The target was 7,8-dihydroneopterin aldolase from Bacteroidota, an enzyme of folate biosynthesis.

Target sequence: MTTITIEGMEFYAPIGHFEEEQIIGTYFEVDLSFEVHTDNAEISDNLNDTVDYSRVYRIIKSIMTEKCNLLEHVCHKILTTITKEFNEIQSAKVKVSKLNPAMGGKINRVSVEKLFHI

The binder was a 121-residue nanobody, numbered here sequentially along its chain.

Starting design: EVQLVESGGGLVQPGGSLRLSCAASGRDFSIYASGWFRQAPGKGRELVASIAGSGSITYYPDSVEGRFTISRDNAKRMVYLQMNSLRAEDTAVYYCAALILRGGGSPKLYWGQGTQVTVSS

Here is the predicted structure of the unmutated complex.
Amino acid sequence: MTTITIEGMEFYAPIGHFEEEQIIGTYFEVDLSFEVHTDNAEISDNLNDTVDYSRVYRIIKSIMTEKCNLLEHVCHKILTTITKEFNEIQSAKVKVSKLNPAMGGKINRVSVEKLFHI
Amino acid sequence: EVQLVESGGGLVQPGGSLRLSCAASGRDFSIYASGWFRQAPGKGRELVASIAGSGSITYYPDSVEGRFTISRDNAKRMVYLQMNSLRAEDTAVYYCAALILRGGGSPKLYWGQGTQVTVSS
Repeated sequence: MTTITIEGMEFYAPIGHFEEEQIIGTYFEVDLSFEVHTDNAEISDNLNDTVDYSRVYRIIKSIMTEKCNLLEHVCHKILTTITKEFNEIQSAKVKVSKLNPAMGGKINRVSVEKLFHI
Repeated sequence: EVQLVESGGGLVQPGGSLRLSCAASGRDFSIYASGWFRQAPGKGRELVASIAGSGSITYYPDSVEGRFTISRDNAKRMVYLQMNSLRAEDTAVYYCAALILRGGGSPKLYWGQGTQVTVSS
């Protein structure tokens, strides 16, 4: 069992509760970790025996371009799509952070974290 | 009251450059994002550059990537758009926009009045 982590994925995205945020867009950071069995890849050094990290990133990038109101829904979409695409994934954790949120104070980020497990 | 005023538009030849400026005036507000949009005749308004309120993270659509640069001077409350390698299809009215929160309300998107950019020989 191996944990694979893709951290600090930055996106500009039309995501937010307010329509004004969706028009001008805002900035996000996504962190994803997941557990897989990599026994064959560890022995074979074969890319086909492991989860392709570039495909995972491209799926997340596509999801982040979609108009969405809630960070919770973005997390849900990421987890459901990734676990459907890669049935090797035994568990996953995603955190979606909105940077510099317009909440009336000096706040660096607000985040939603969601877990998936079999 | 928050007001955004653009300047720096004009007529330029293809391949030329222009620098647009946007001044924000008023009191008791915070800017959470700034951007430049453009609207050509008969077309919708489209984003051409965005910059986070912190000033370090930017976004450009493919149509202007590598040719346009957004920047800001928070002390002067200025946002700039450097436009290089201009093409006829860049002809439009350019609008400054800012996502602004005042008091305890929800964030609002404020717009300038627009400045004309014409790229023609």

The site on the target combined a helical stretch (Glu20, Glu21, Ile23, Ile24), strand residues (Tyr12, Thr26, Tyr27, Leu99) and loops carrying Phe18, Gly25 and the run from Asn100 to Gly105. All structures here were modeled, and every statement about binding is a prediction drawn from those models, not a measurement. Each mutant carried one swap in the binder and was compared with the incumbent, the best design up to that point.

The first swap was L109Y in CDR3, where the leucine packed against the target's Glu20, Ile23 and Ile24. The mutant was predicted to bind far worse. The model could no longer place the nanobody with confidence, so no new contacts could be assigned. A rigid aromatic ring with a polar tip may have been too much for the space that leucine occupied against the helix.

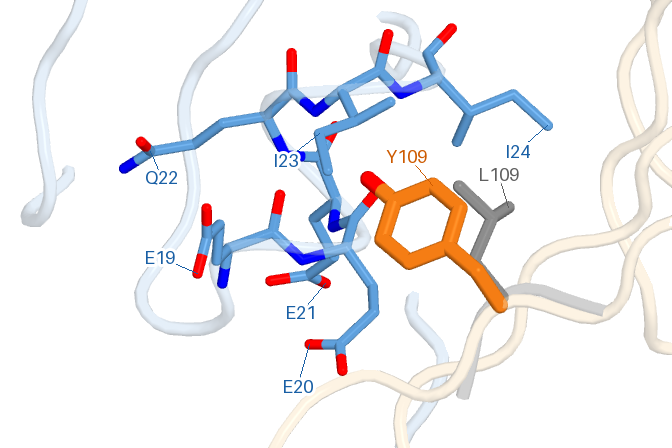
L109Y laid onto the earlier design's pose near target Glu20, Ile23 and Ile24, with the old side chain gray, the new one orange and target residues blue. Each close-up shows one of several predicted models, with close polar atoms joined by dashes; only those that persist from model to model count as bonds in the text.

L101Q changed a CDR3 leucine that rested on the target's Gly104. Predicted affinity stayed about level. The glutamine made a hydrogen bond to the backbone of that same glycine, so a polar contact seems to have replaced a nonpolar one of similar worth.

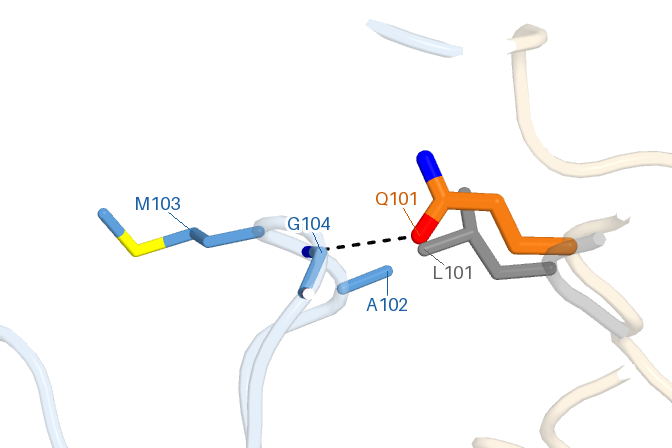
L101Q beside target Ala102, Met103 and Gly104.

In CDR2, I57R replaced an isoleucine that lay against the target's Tyr27. This mutant outperformed the starting design in silico and became the incumbent. The arginine packed on both Tyr27 and Leu99 of the target. Binder Ser50 gained a hydrogen bond to target Tyr12, and a backbone hydrogen bond to Tyr27 shifted from Ser50 to binder Thr58, while binder Ala33 lost its packing on target Ile24. A side chain that does not branch next to the backbone may have let CDR2 settle more comfortably, though the contacts did not single out a cause.

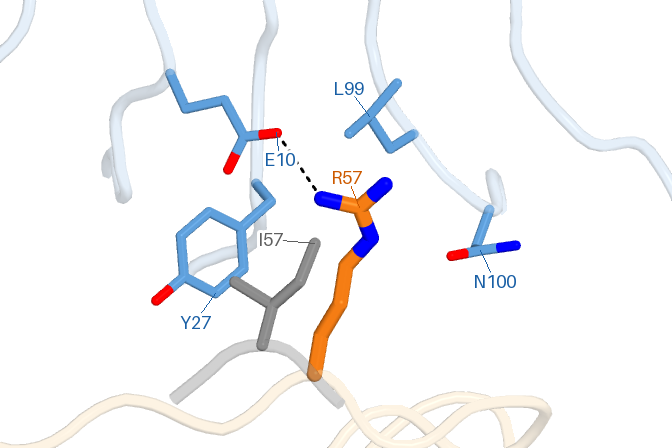
I57R with target Glu10, Tyr27, Leu99 and Asn100.

Next came T58V, at the CDR2 threonine that now formed a backbone hydrogen bond with target Tyr27. The calculation had no real preference between the two. Valine, similar in shape but without the hydroxyl, kept the bond, as is reasonable for an interaction made through the main chain.

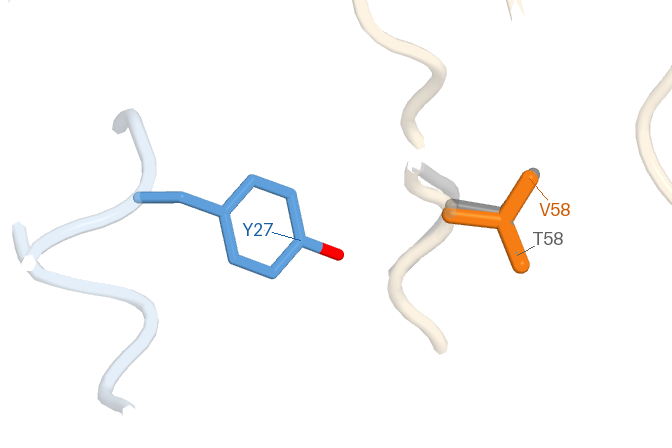
T58V next to target Tyr27.

T58L put a longer aliphatic side chain on the same backbone link to Tyr27. The mutant was predicted to bind about as well as the incumbent. The hydrogen bond persisted and the leucine found nothing more to touch, suggesting that this side chain lay outside the interface.

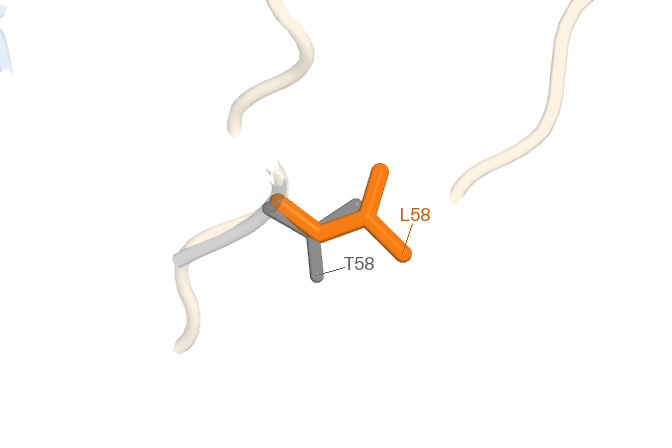
T58L, with no target residue close enough to be drawn.

L109Y was then made in the Arg57 background, where the leucine still packed on target Glu20, Ile23 and Ile24. The calculation strongly disfavored it, and once more no reliable binding pose emerged. The same result in two backgrounds supported the idea that tyrosine fitted poorly against this helix.

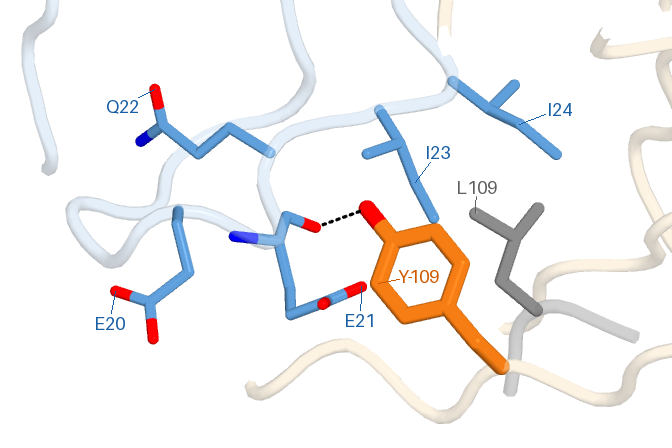
L109Y near target Glu20, Glu21, Gln22, Ile23 and Ile24.

T58Y brought an aromatic ring to the position whose backbone bonded to target Tyr27. Predicted affinity was essentially unchanged. The new tyrosine only grazed Tyr27, the backbone bond was gone, and neighboring binder Tyr59 stopped packing on Tyr27. Apparently neither contact was essential.

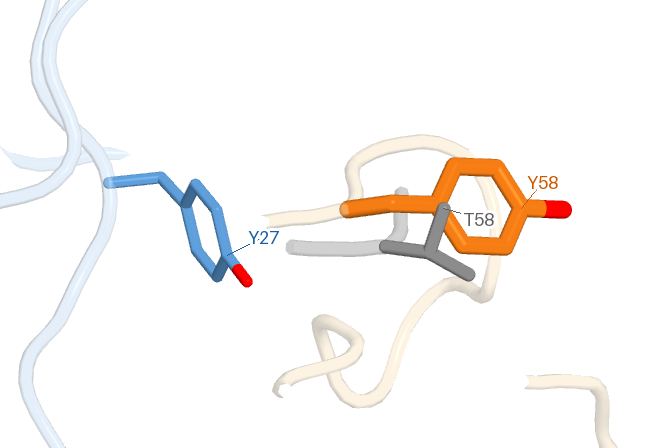
T58Y alongside target Tyr27.

Y59I exchanged a CDR2 tyrosine that packed on the target's Tyr12 and Tyr27. Predicted affinity decreased sharply. The isoleucine still touched both tyrosines and added target Phe11, and binder Ser50 regained its backbone bond to Tyr27. However, Ser50 lost its hydrogen bond to Tyr12, and binder Tyr32 lost one to the backbone of target Gly104. A flat ring probably suited this aromatic patch better than a short branched chain, even one that touched more residues.

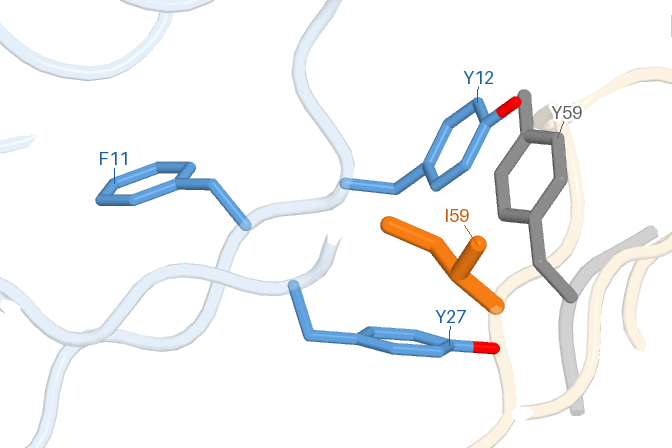
Y59I against target Phe11, Tyr12 and Tyr27.

G35Y added a large side chain in CDR1, where glycine had only brushed the target's Ile24. The mutant underperformed in silico. The tyrosine did pack on Ile24, and binder Tyr32 gained packing on target Gly104 and a hydrogen bond to the backbone of target Gly105. Meanwhile, CDR3 loosened: binder Leu99, Pro107 and Leu109 lost contact with target Glu20, Phe18 and Ile23, respectively. The ring may have acted as a wedge, making its own contact at the expense of others.

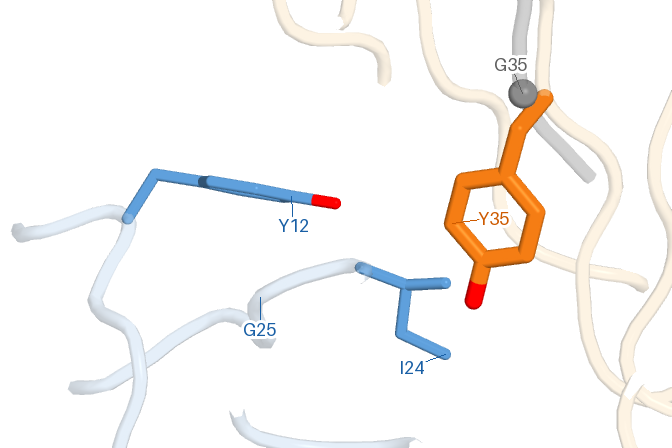
G35Y with target Tyr12, Ile24 and Gly25.

One position earlier, S34F replaced a serine that also had only marginal contact with target Ile24. This design was predicted to bind worse. Phenylalanine came no closer to engaging Ile24, while binder Tyr32 lost its packing on target Pro101 and Ala102 and its hydrogen bond to Gly104. The bulk likely disturbed CDR1 without adding any useful surface.

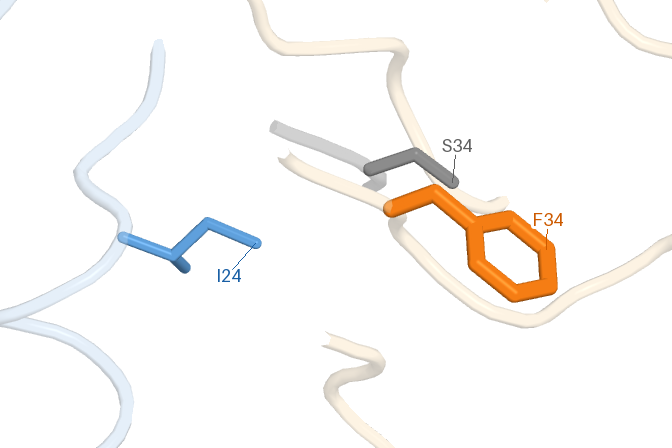
S34F near target Ile24.

Y32Q altered that CDR1 tyrosine itself, which packed on target Pro101 and Ala102 and hydrogen-bonded to the Gly104 backbone. In silico, the mutant performed on a par with the incumbent. Glutamine kept only the Ala102 contact. Binder Ala52 gained packing on target Asn100, and binder Pro107 lost its contact with Ala102. The ring thus appeared dispensable, and the loss of its contacts was probably not the whole explanation for the S34F result.

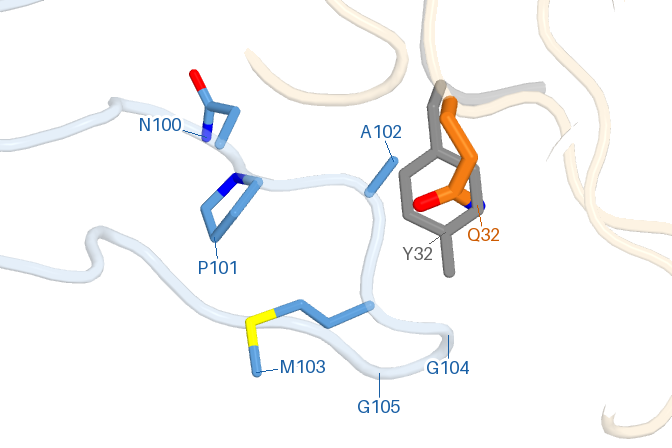
Y32Q beside the target loop from Asn100 to Gly105.

R57L returned to the CDR2 arginine, which packed on target Tyr27 and Leu99. The calculation rated the two designs about equally. Leucine touched only Tyr27, and the surroundings reverted toward the starting arrangement: binder Ala33 packed on Ile24, and the backbone bond to Tyr27 moved from Thr58 back to Ser50, which lost its bond to Tyr12. Neither the positive charge nor the reach to Leu99 therefore seemed necessary. Leucine and arginine both lack isoleucine's branch next to the backbone, which remained a possible, unproven explanation for the earlier gain.

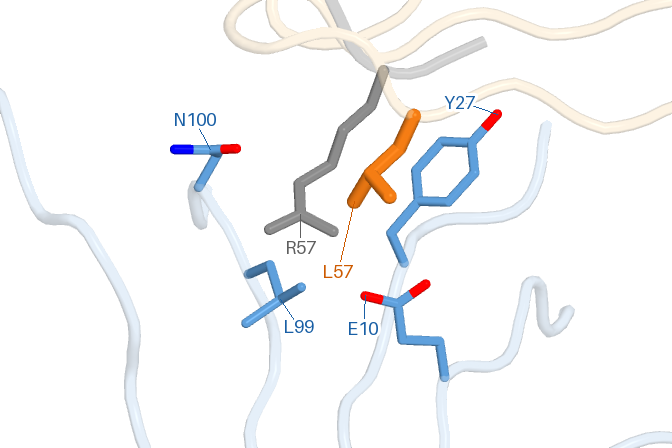
R57L with target Glu10, Tyr27, Leu99 and Asn100.

S54A removed the hydroxyl from a CDR2 serine in glancing contact with target Asn100. Predicted affinity hardly moved. The alanine made no consistent contact with the target, so the serine had presumably contributed little.

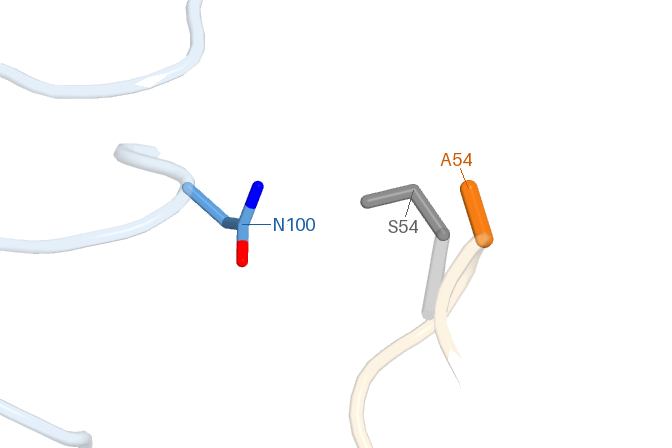
S54A near target Asn100.

G105E introduced a negative charge at a binder CDR3 glycine that had no stable contact with the target. The mutant was neither favored nor disfavored by the calculation. Glutamate found no partner either, and probably remained in solvent.

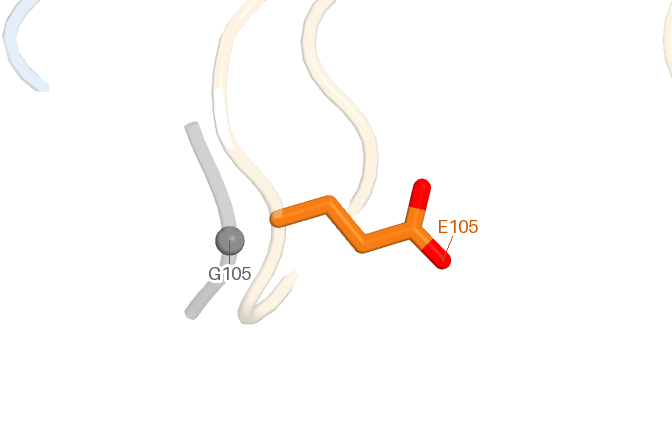
G105E, with no target residue within drawing range.

Further along CDR3, P107M replaced a proline that packed on target Phe18 and Ala102. This mutant was predicted to bind much like the incumbent. Methionine held on to Phe18 alone. Binder Tyr32 moved its hydrogen bond from the backbone of target Gly104 to that of Asn100, and binder Leu99 gained packing on Glu21, while binder Ser106 and Leu109 lost contact with Phe18 and Ile24, respectively. The loop seemed able to accommodate a more flexible nonpolar residue, with gains and losses roughly canceling.

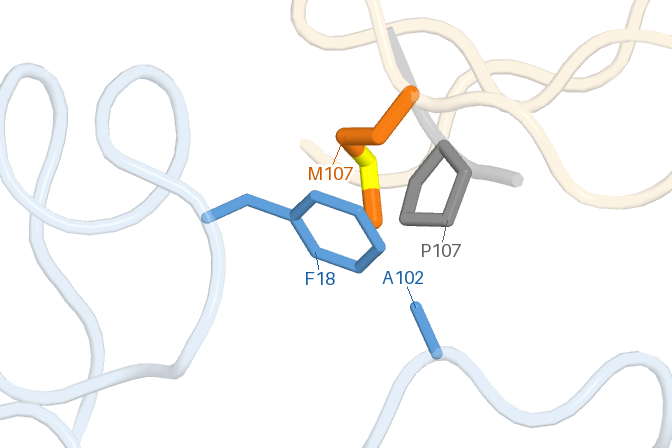
P107M against target Phe18 and Ala102.

A33I enlarged a CDR1 alanine that, in the incumbent, scarcely reached the target's Ile24. Predicted affinity increased greatly, and the mutant became the incumbent, carrying Ile33 together with Arg57. The isoleucine packed on target Ile24, Thr26 and Tyr27. Binder Ser50 and Ile51 gained backbone hydrogen bonds to Tyr27 as Thr58 gave up its own, and Arg57 formed a hydrogen bond to target Asn100. The branched nonpolar side chain probably filled a gap left by alanine and helped seat CDR2 against the target strand.

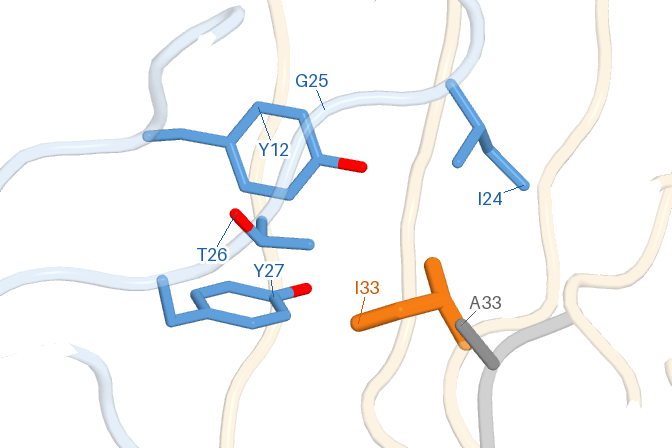
A33I among target Tyr12, Ile24, Gly25, Thr26 and Tyr27.

S50N changed a CDR2 serine that packed on target Tyr12, hydrogen-bonded to Tyr12 and Tyr27, and made a backbone bond to Tyr27. The calculation showed no clear difference. Asparagine packed on both tyrosines, kept the bonds to Tyr27, and exchanged the Tyr12 bond for one to the backbone of target Ile24. Binder Arg57 gained a salt bridge with target Glu10 but lost its bonds to Tyr27 and Asn100, and Tyr59 took over from Ile51 in making a backbone bond to Tyr27. One polar network appeared to substitute for another of similar value, so the swap was not kept.

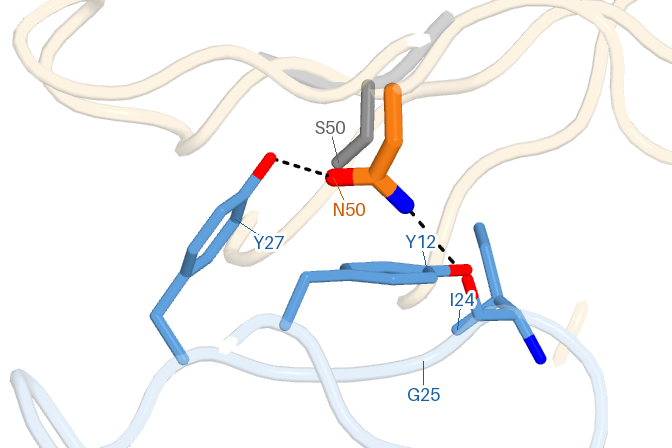
S50N with target Tyr12, Ile24, Gly25 and Tyr27.

The best design overall carried two swaps, I57R and A33I. It was predicted to bind far better than the starting nanobody, and its interface was modeled with confidence.

Final design: EVQLVESGGGLVQPGGSLRLSCAASGRDFSIYISGWFRQAPGKGRELVASIAGSGSRTYYPDSVEGRFTISRDNAKRMVYLQMNSLRAEDTAVYYCAALILRGGGSPKLYWGQGTQVTVSS

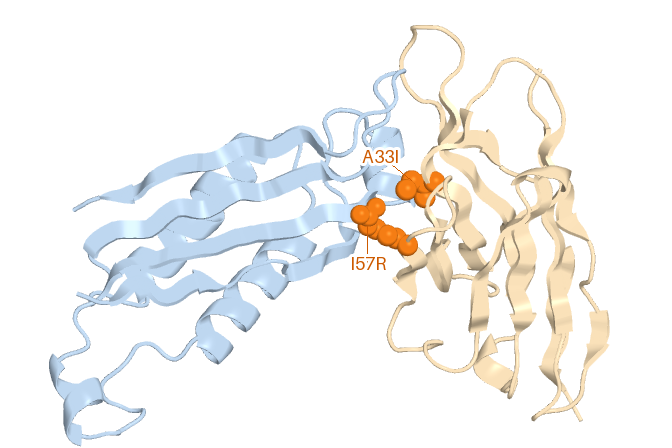
The whole final complex, with the target pale blue, the binder pale orange and the side chains changed by A33I and I57R as orange spheres.

Taken together, the predictions favored a binder that fitted closely over the target's Ile23 and Ile24 and its two tyrosines, Tyr12 and Tyr27. On the binder, they favored a branched hydrophobic residue, isoleucine, at position 33 to span target Ile24, Thr26 and Tyr27, leucine at 109 against the helix, and an aromatic tyrosine at 59 against Tyr12. Position 57, on Tyr27, did better with arginine than with isoleucine, and leucine served about as well as arginine. Position 50 accepted either serine or asparagine as a small hydrogen-bonding residue. Binder positions 32, 54, 58, 101, 105 and 107 tolerated the swaps tried but gained nothing from them, even when a new hydrogen bond appeared. The calculation argued against tyrosine at 109, against exchanging the ring at 59 for isoleucine, and against bulky aromatics at 34 and 35. Added size was favored where it appeared to fill a nonpolar gap while leaving the neighboring packing in place.